A protein surface that mixes charged side chains with exposed hydrophobic ones poses a double problem. A binder has to cover the oily groups while giving every polar group it buries a partner to replace the water it loses. The site considered here, on an XRE family transcriptional regulator from an unclassified Streptomyces, is such a surface.

The target sequence is: MQTQRETTAEARALRDTTEQSIAGIARFLQDTFSQRVVAFIAGIEDPKQVGKWCREQNAPRFDSEMRLRTAYQIFKFIESAENLHTARAWMIGMNPQLDDDSPLQAIASERYKEVMTAARAYLQGDL

The starting design, a minibinder of 64 residues, is: MKKTVKEFVDEFSKKKGFDEYQKFYLKLVLKQYQNGYSDPDPDDFLPEEEPFVSEAYKEFEKSQ

Folding the sequences together gives this model.
């Protein structure tokens, strides 16, 4: 099914996501993609709200937090098996397994199982 | 007939030879501009407004 390397990377990504604060996740995603892109992932209109999350001036609603944690988990899954540049490129690129949406677009639409399945397929070399 | 942001960005990006990230980012920024969120947050240290966004916005406005 999954390779030994892929399974280890997936477990590590889940652990990292569980251990990291939502403010830390928001900061990481902001530094990786920009504040505007994080707002898109979270399903909110105002990018300035992301900065407030990073500074712990407020917290995202549950649905936004789940989108951000999913983005972080999948990013770390691919990054751990590949590298940061590859993970970023994969997250923003059009993906045929996601009906030509990017993984970020699919996450923003809460298509979490589809994106995780696509990430596993990518690391198995099926993409 | 008026073009959607998506239709405009697809055409503009093809004309300019943009990669997938430039295309995605342009779509996002133009939608945020339409909704009144054009100013960057001071805490966003990622790239300054890219020059192609200003050019694209001017072209998009003309097409409306």
């Amino acid at each position: 099914m999954q390779t030994q390397r892929e399974t280890t990377a997936e477990a590590r990504a889940l652990r990292d996501t569980t251990e990291q604060s939502i403010a830390g996740i928001a900061r990481f995603l902001q530094d990786t993609f920009s504040q505007r892109v994080v707002a898109f992932i979270a399903g909110i209109e105002d990018p300035k709200q992301v900065g407030k999350w990073c500074r712990e001036q407020n917290a995202p609603r549950f649905d936004s937090e789940m989108r951000l944690r999913t983005a972080y988990q999948i990013f770390k899954f691919i990054e751990s098996a590949e590298n940061l540049h590859t993970a970023r490129a994969w997250m923003i690129g059009m993906n045929p397994q996601l009906d030509d949406d990017s993984p970020l677009q699919a996450i923003a639409s809460e298509r979490y199982k589809e994106v995780m399945t696509a990430a596993r397929a990518y690391l198995q070399g099926d993409l | 007939m008026k073009k959607t942001v998506k239709e405009f960005v697809d055409e503009f990006s093809k004309k300019k030879g943009f990669d997938e990230y430039q295309k995605f980012y342009l779509k996002l920024v133009l939608k945020q501009y339409q909704n009144g969120y054009s100013d960057p947050d001071p805490d966003d240290f990622l790239p300054e407004e890219e020059p192609f966004v200003s050019e694209a916005y001017k072209e998009f406005e003309k097409s409306q």

All structures and effects on binding described here are predicted by computation, and none has been measured.

At the outset, the binder's second helix lays Y21, F24, Y25, L28, V29 and Q32 across target residues I92, F40, V37, R36 and P47. The following loop reaches toward the target's E45, D46, K48 and R55. Each variant is made from the running best and compared with it, beginning with the starting design.

The first variant, Q32E, ranks worse. In the second helix, binder Q32 hydrogen bonds to both the backbone and the side chain of target R36 and rests against target P47. Glutamate might seem a natural partner for arginine, but it lacks the amide's hydrogen bond donor, which the backbone contact probably needs. The variant has no reliable bound structure, so this is an inference from the old contacts.

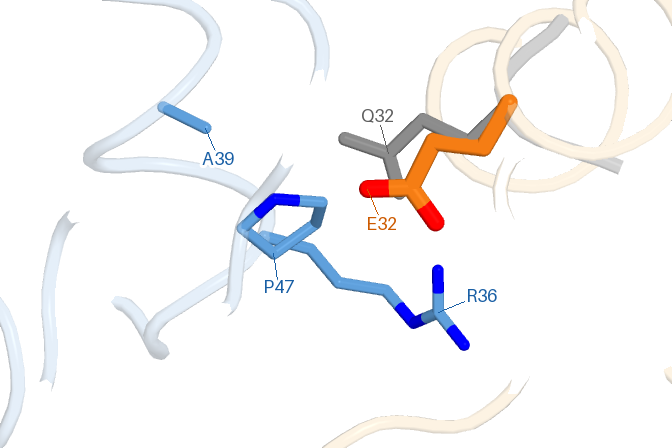
Q32E is overlaid on the earlier pose near target R36, A39 and P47, with the old side chain gray, the new one orange and target residues blue. These views use one predicted model apiece and draw its polar contacts as dashes; the text follows the consensus of the predictions, so the two can differ.

With Y21E+L28M, the modelled interaction gets weaker. Both positions lie on the second helix, where Y21 meets target I92 and L28 nestles among target R36, V37 and F40. No dependable pose emerges. A charge beside isoleucine or the loss of leucine's branched shape could each be responsible.

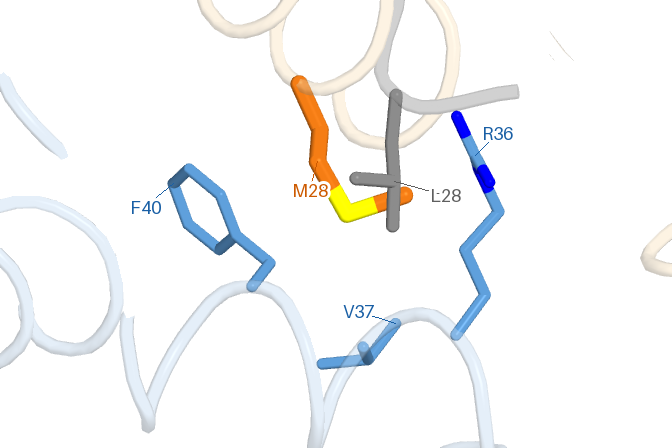
L28M is shown with target R36, V37 and F40.

The loop mutations Y37H+L46T come out behind in the prediction. Binder Y37 lies against target E45, D46 and P47, whereas L46 only grazes target Q30 and S34. Histidine's smaller ring may cover less surface, but the new contacts are uncertain and the two effects cannot be separated.

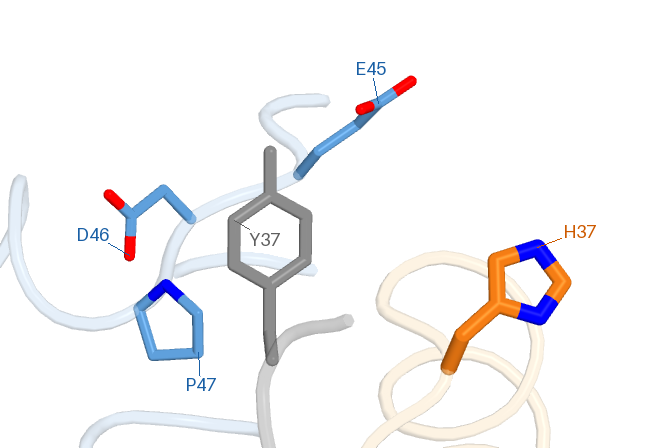
Y37H is placed on the earlier pose beside target E45, D46 and P47.

V29K+L46Y is expected to reduce affinity sharply. V29, on the binder's second helix, leans on target R36, so lysine would put one positive charge near another. Tyrosine also adds bulk at the rim. Either could explain why the binder can no longer be placed with confidence.

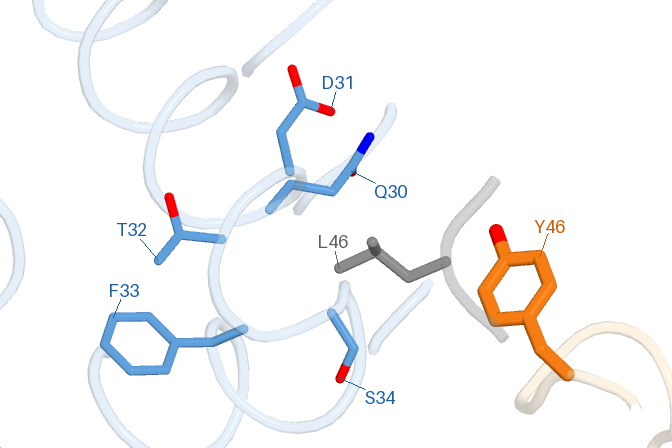
L46Y is overlaid on the earlier pose along target Q30 through S34.

Y25L+L46D ranks worse. Binder Y25 covers target V37 from the second helix, and leucine may lack the reach of its ring. Aspartate, meanwhile, brings a charge to the lightly engaged loop position. With no trustworthy structure, both explanations remain open.

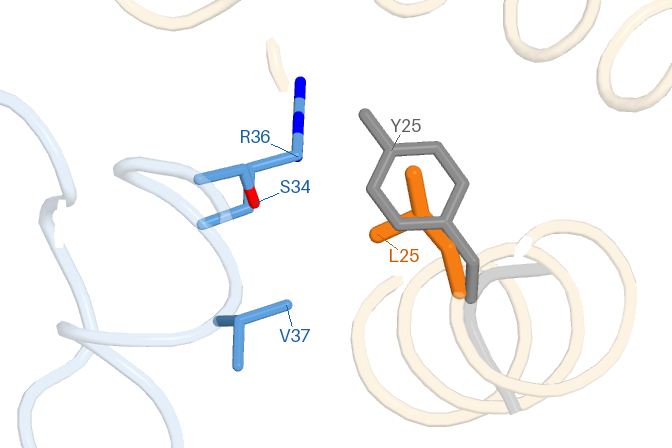
Y25L appears with target S34, R36 and V37.

For D39N+D41Y, the modelled interaction weakens. In the binder's loop, D39 only brushes target R36 and K48, while D41 touches K48 and forms a salt bridge with target R55. The new pose is unresolved, but removing two negative charges plausibly makes the loop a poorer match for this basic patch.

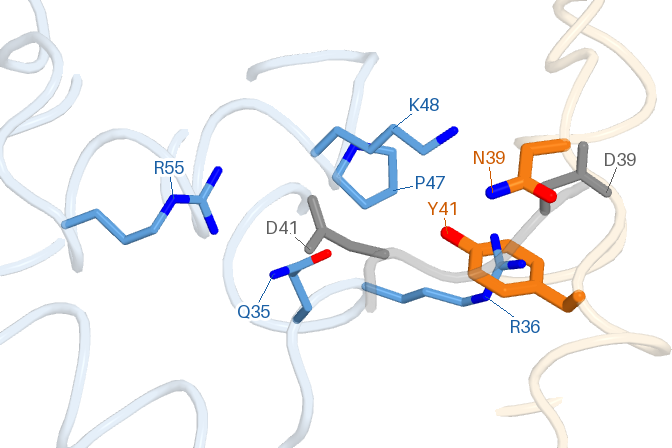
D39N+D41Y is laid onto the earlier pose near target R36, K48 and R55.

Y21N+D39W falls behind in the prediction. Asparagine offers target I92 much less nonpolar surface than tyrosine does, and tryptophan replaces a small acid near target R36 and K48 with a large neutral ring. Where either new side chain settles is unclear.

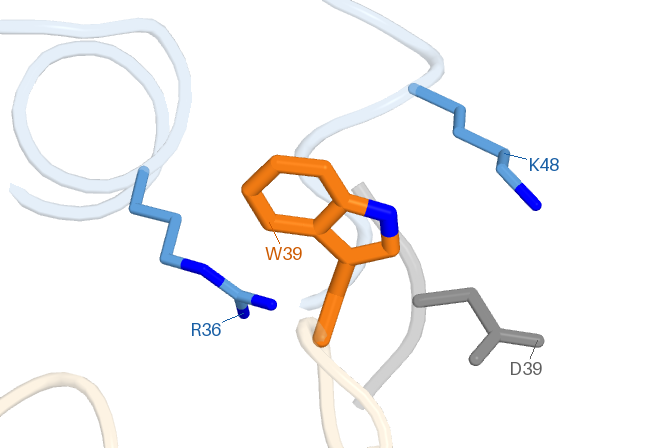
D39W is superimposed on the earlier pose with target R36 and K48.

L28E+D41Q ranks far worse. Binder L28 sits against target V37 and F40, where a carboxylate would probably pay heavily for losing water. Glutamine at binder position 41 also cannot keep the salt bridge to target R55. The variant yields no credible pose, and both changes may contribute.

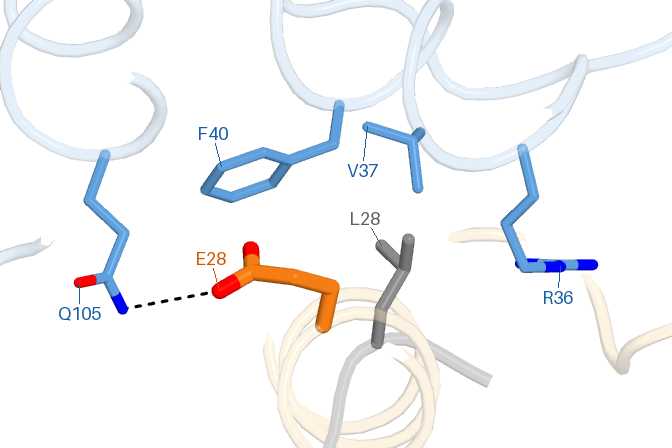
L28E is shown among target R36, V37, F40 and Q105.

Y37K makes the modelled interaction much weaker. The neighboring target acids E45 and D46 might appear to invite a lysine, yet tyrosine's role there is to lie against them and target P47. No firm pose is found, but this single mutation suggests that a broad ring matters more here than an opposite charge.

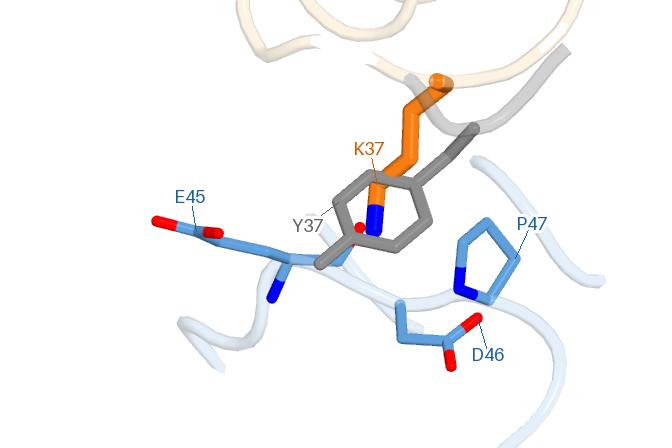
Y37K is set on the earlier pose next to target E45, D46 and P47.

E20D is expected to enhance affinity and becomes the running best. Binder E20, in the second helix, has no lasting contact, whereas the shorter aspartate rests against target M94. Elsewhere, binder L46 gains contact with target Q30, and the backbone of binder Y37 loses its hydrogen bond to target R36. Since the charge is unchanged, a small adjustment in fit is the likelier cause.

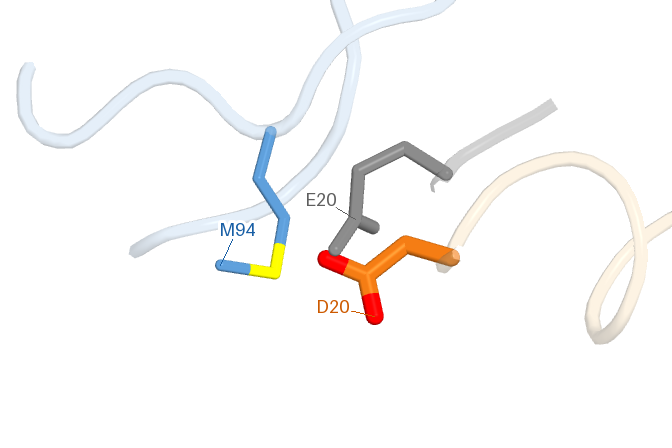
E20D is shown beside target M94.

Q32W+D39L comes out far behind in the prediction. Tryptophan cannot reproduce glutamine's pairing with target R36 and may crowd target P47, while leucine removes an acid near the basic patch. The bound arrangement is too uncertain to confirm either explanation.

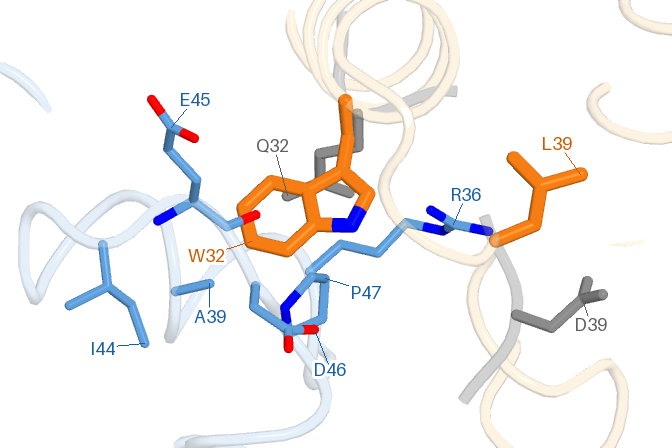
Q32W+D39L is overlaid on the earlier pose near target R36, A39 and I44 through P47.

With L28A+V29A, the design ranks worse. Binder A29 still touches target R36, but A28 keeps only target F40, losing R36 and V37. Binder Y21 gains hydrogen bonds to target S34 and the backbone of F33, while binder Y25, Y37 and L46 lose their packing on target V37, P47 and Q30, respectively. Trimming the middle of the helix seems to cost more than the new bonds return.

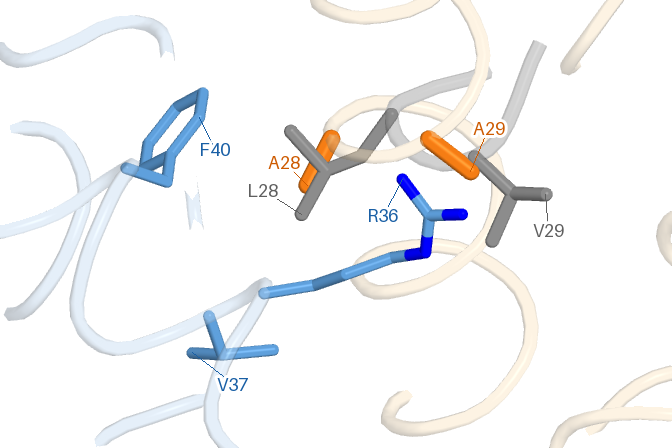
L28A+V29A appears with target R36, V37 and F40.

A large drop in affinity is expected for Y25L+L28A. Binder Y25 and L28 together cover target R36 and V37, and L28 also reaches target F40. Shrinking both probably hollows out the hydrophobic center of the interface, although no reliable structure is available to show it.

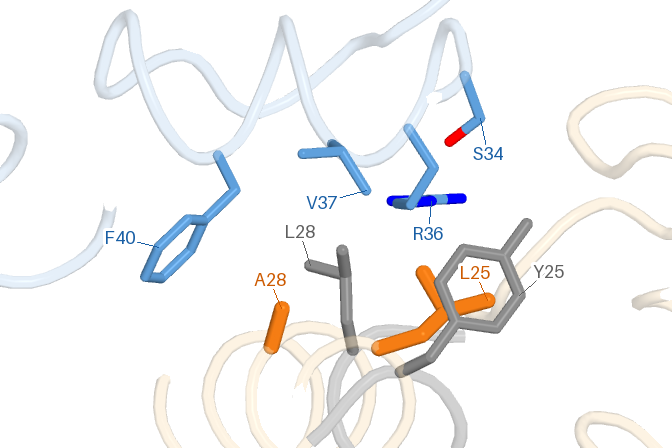
Y25L+L28A is shown with target S34, R36, V37 and F40.

V29A+P40T comes out ahead in the prediction, and both mutations join E20D in the running best. Alanine preserves the contact with target R36. In the loop, P40 hardly reaches the target, whereas T40 settles against its Q35, R36 and P47. Binder D41 trades contact with target K48 for packing and a hydrogen bond with Q35. Binder D44 gains contact with target S34 but loses a hydrogen bond to Q35 and a salt bridge to R55. Replacing the rigid proline may let the loop seat better, though neither mutation is tested alone.

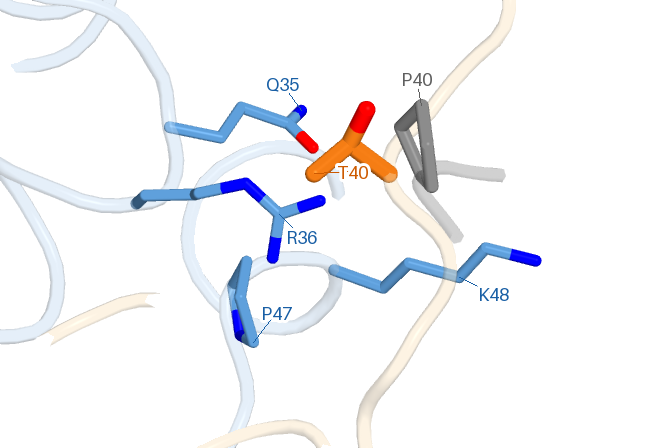
P40T is shown among target Q35, R36, P47 and K48.

D44G ranks about the same and is not carried forward. In the binder's loop, D44 touches target S34 and Q35 and hydrogen bonds to the Q35 backbone, and glycine makes such a bond through its own backbone. Binder L46 gains target F33 and S34, while binder F45 loses target D31, T32 and S34. These changes appear to cancel.

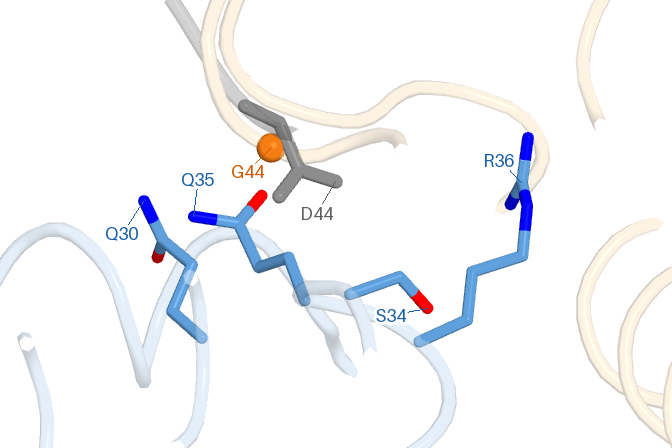
D44G appears with target Q30, S34, Q35 and R36.

The modelled interaction gets much weaker with A29I+Q32K. Both helix positions face target R36. Isoleucine adds bulk beside it, and lysine replaces its hydrogen bonding partner with a like charge. The pose is uncertain, but the result fits the other substitutions of binder Q32 in suggesting a need for the amide.

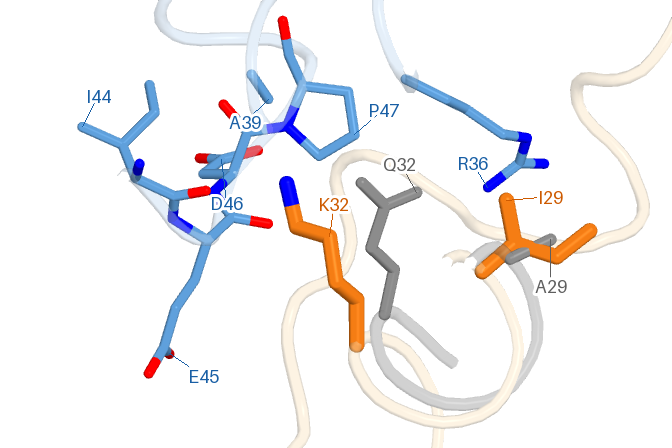
A29I+Q32K is placed on the earlier pose near target R36, A39 and I44 through P47.

Y25K+N35K ranks far worse. On the second helix, Y25 covers target R36 and V37, while N35 only skims target E45. No convincing complex is predicted. Any attraction between K35 and that glutamate is probably outweighed by losing the ring and bringing a positive charge toward R36.

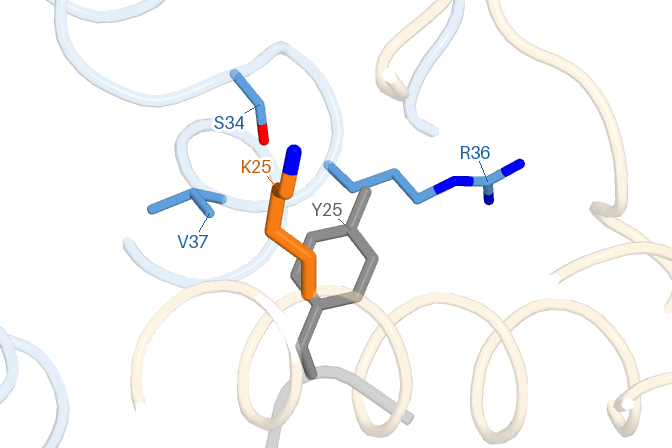
Y25K is shown with target S34, R36 and V37.

With K15E+S38G, the modelled interaction gets stronger, and both mutations enter the running best. Position 15, in the binder's first helix, has no stable target contact before or after. In the loop, G38 keeps the backbone hydrogen bond that serine makes to target R36. The contacts therefore do not explain the gain, though a more negative binder or glycine's backbone freedom might help.

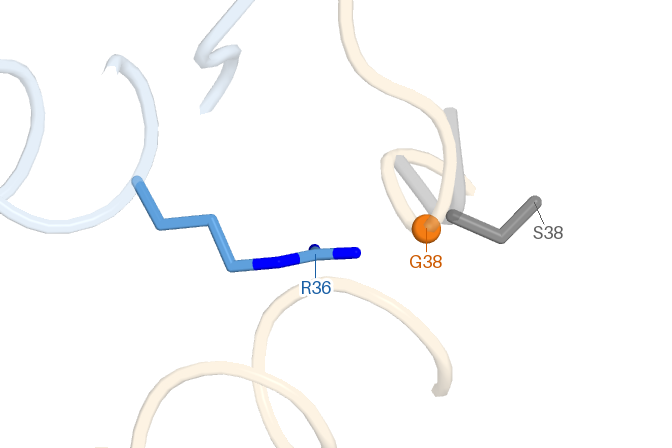
S38G is shown beside target R36.

T40W is expected to reduce affinity greatly. Binder T40 fits against target R36 and P47, and the variant cannot be positioned reliably. A loop site that accommodates proline or threonine probably has too little room for an indole ring.

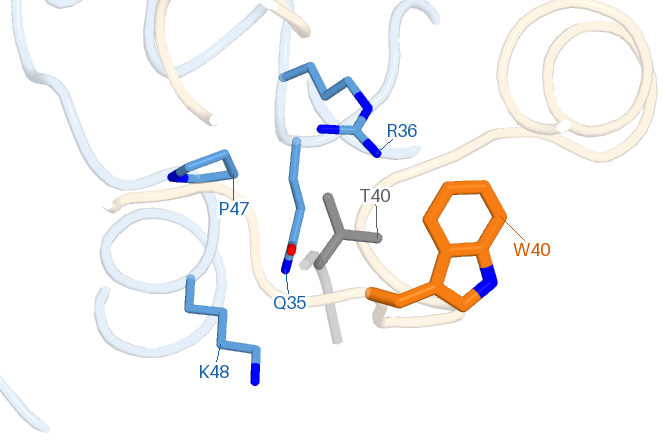
T40W is laid onto the earlier pose among target Q35, R36, P47 and K48.

The best design overall carries K15E+E20D+V29A+S38G+P40T. It ranks far better than the starting design, and its interface is predicted with confidence.

Its sequence is: MKKTVKEFVDEFSKEKGFDDYQKFYLKLALKQYQNGYGDTDPDDFLPEEEPFVSEAYKEFEKSQ

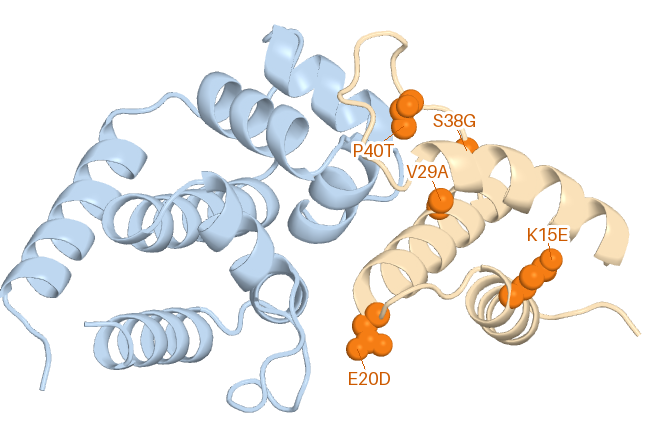
The whole final complex shows the target in pale blue and the binder in pale orange, with side chains that differ from the start as orange spheres.

The predictions favor a binder built around target R36. In the final model, this arginine forms hydrogen bonds with binder Q32, Y57 and the backbone of G38, and a salt bridge with binder E50, while Y25, L28, A29 and T40 pack around it. Glutamine is the preferred side chain at binder position 32, and small residues suit positions 29, 38 and 40.

Next to this polar center, the predictions favor substantial hydrophobic side chains on the second helix: Y21 on target I92, F24 on target F40 and Q105, Y25 on target V37, and L28 on both V37 and F40. In the binder's loop, they favor tyrosine at 37 against target E45 and D46, and an acid at 41 for target Q35 and R55. Binder position 44 can do without its side chain.

The changes to avoid, by the same predictions, are lysine facing target R36 or replacing binder Y37, smaller or charged residues at binder positions 21, 25 and 28, and large rings at 32 or 40. Many of these preferences rest on paired mutations, so the clearest are those tested singly, at binder positions 32, 37 and 40.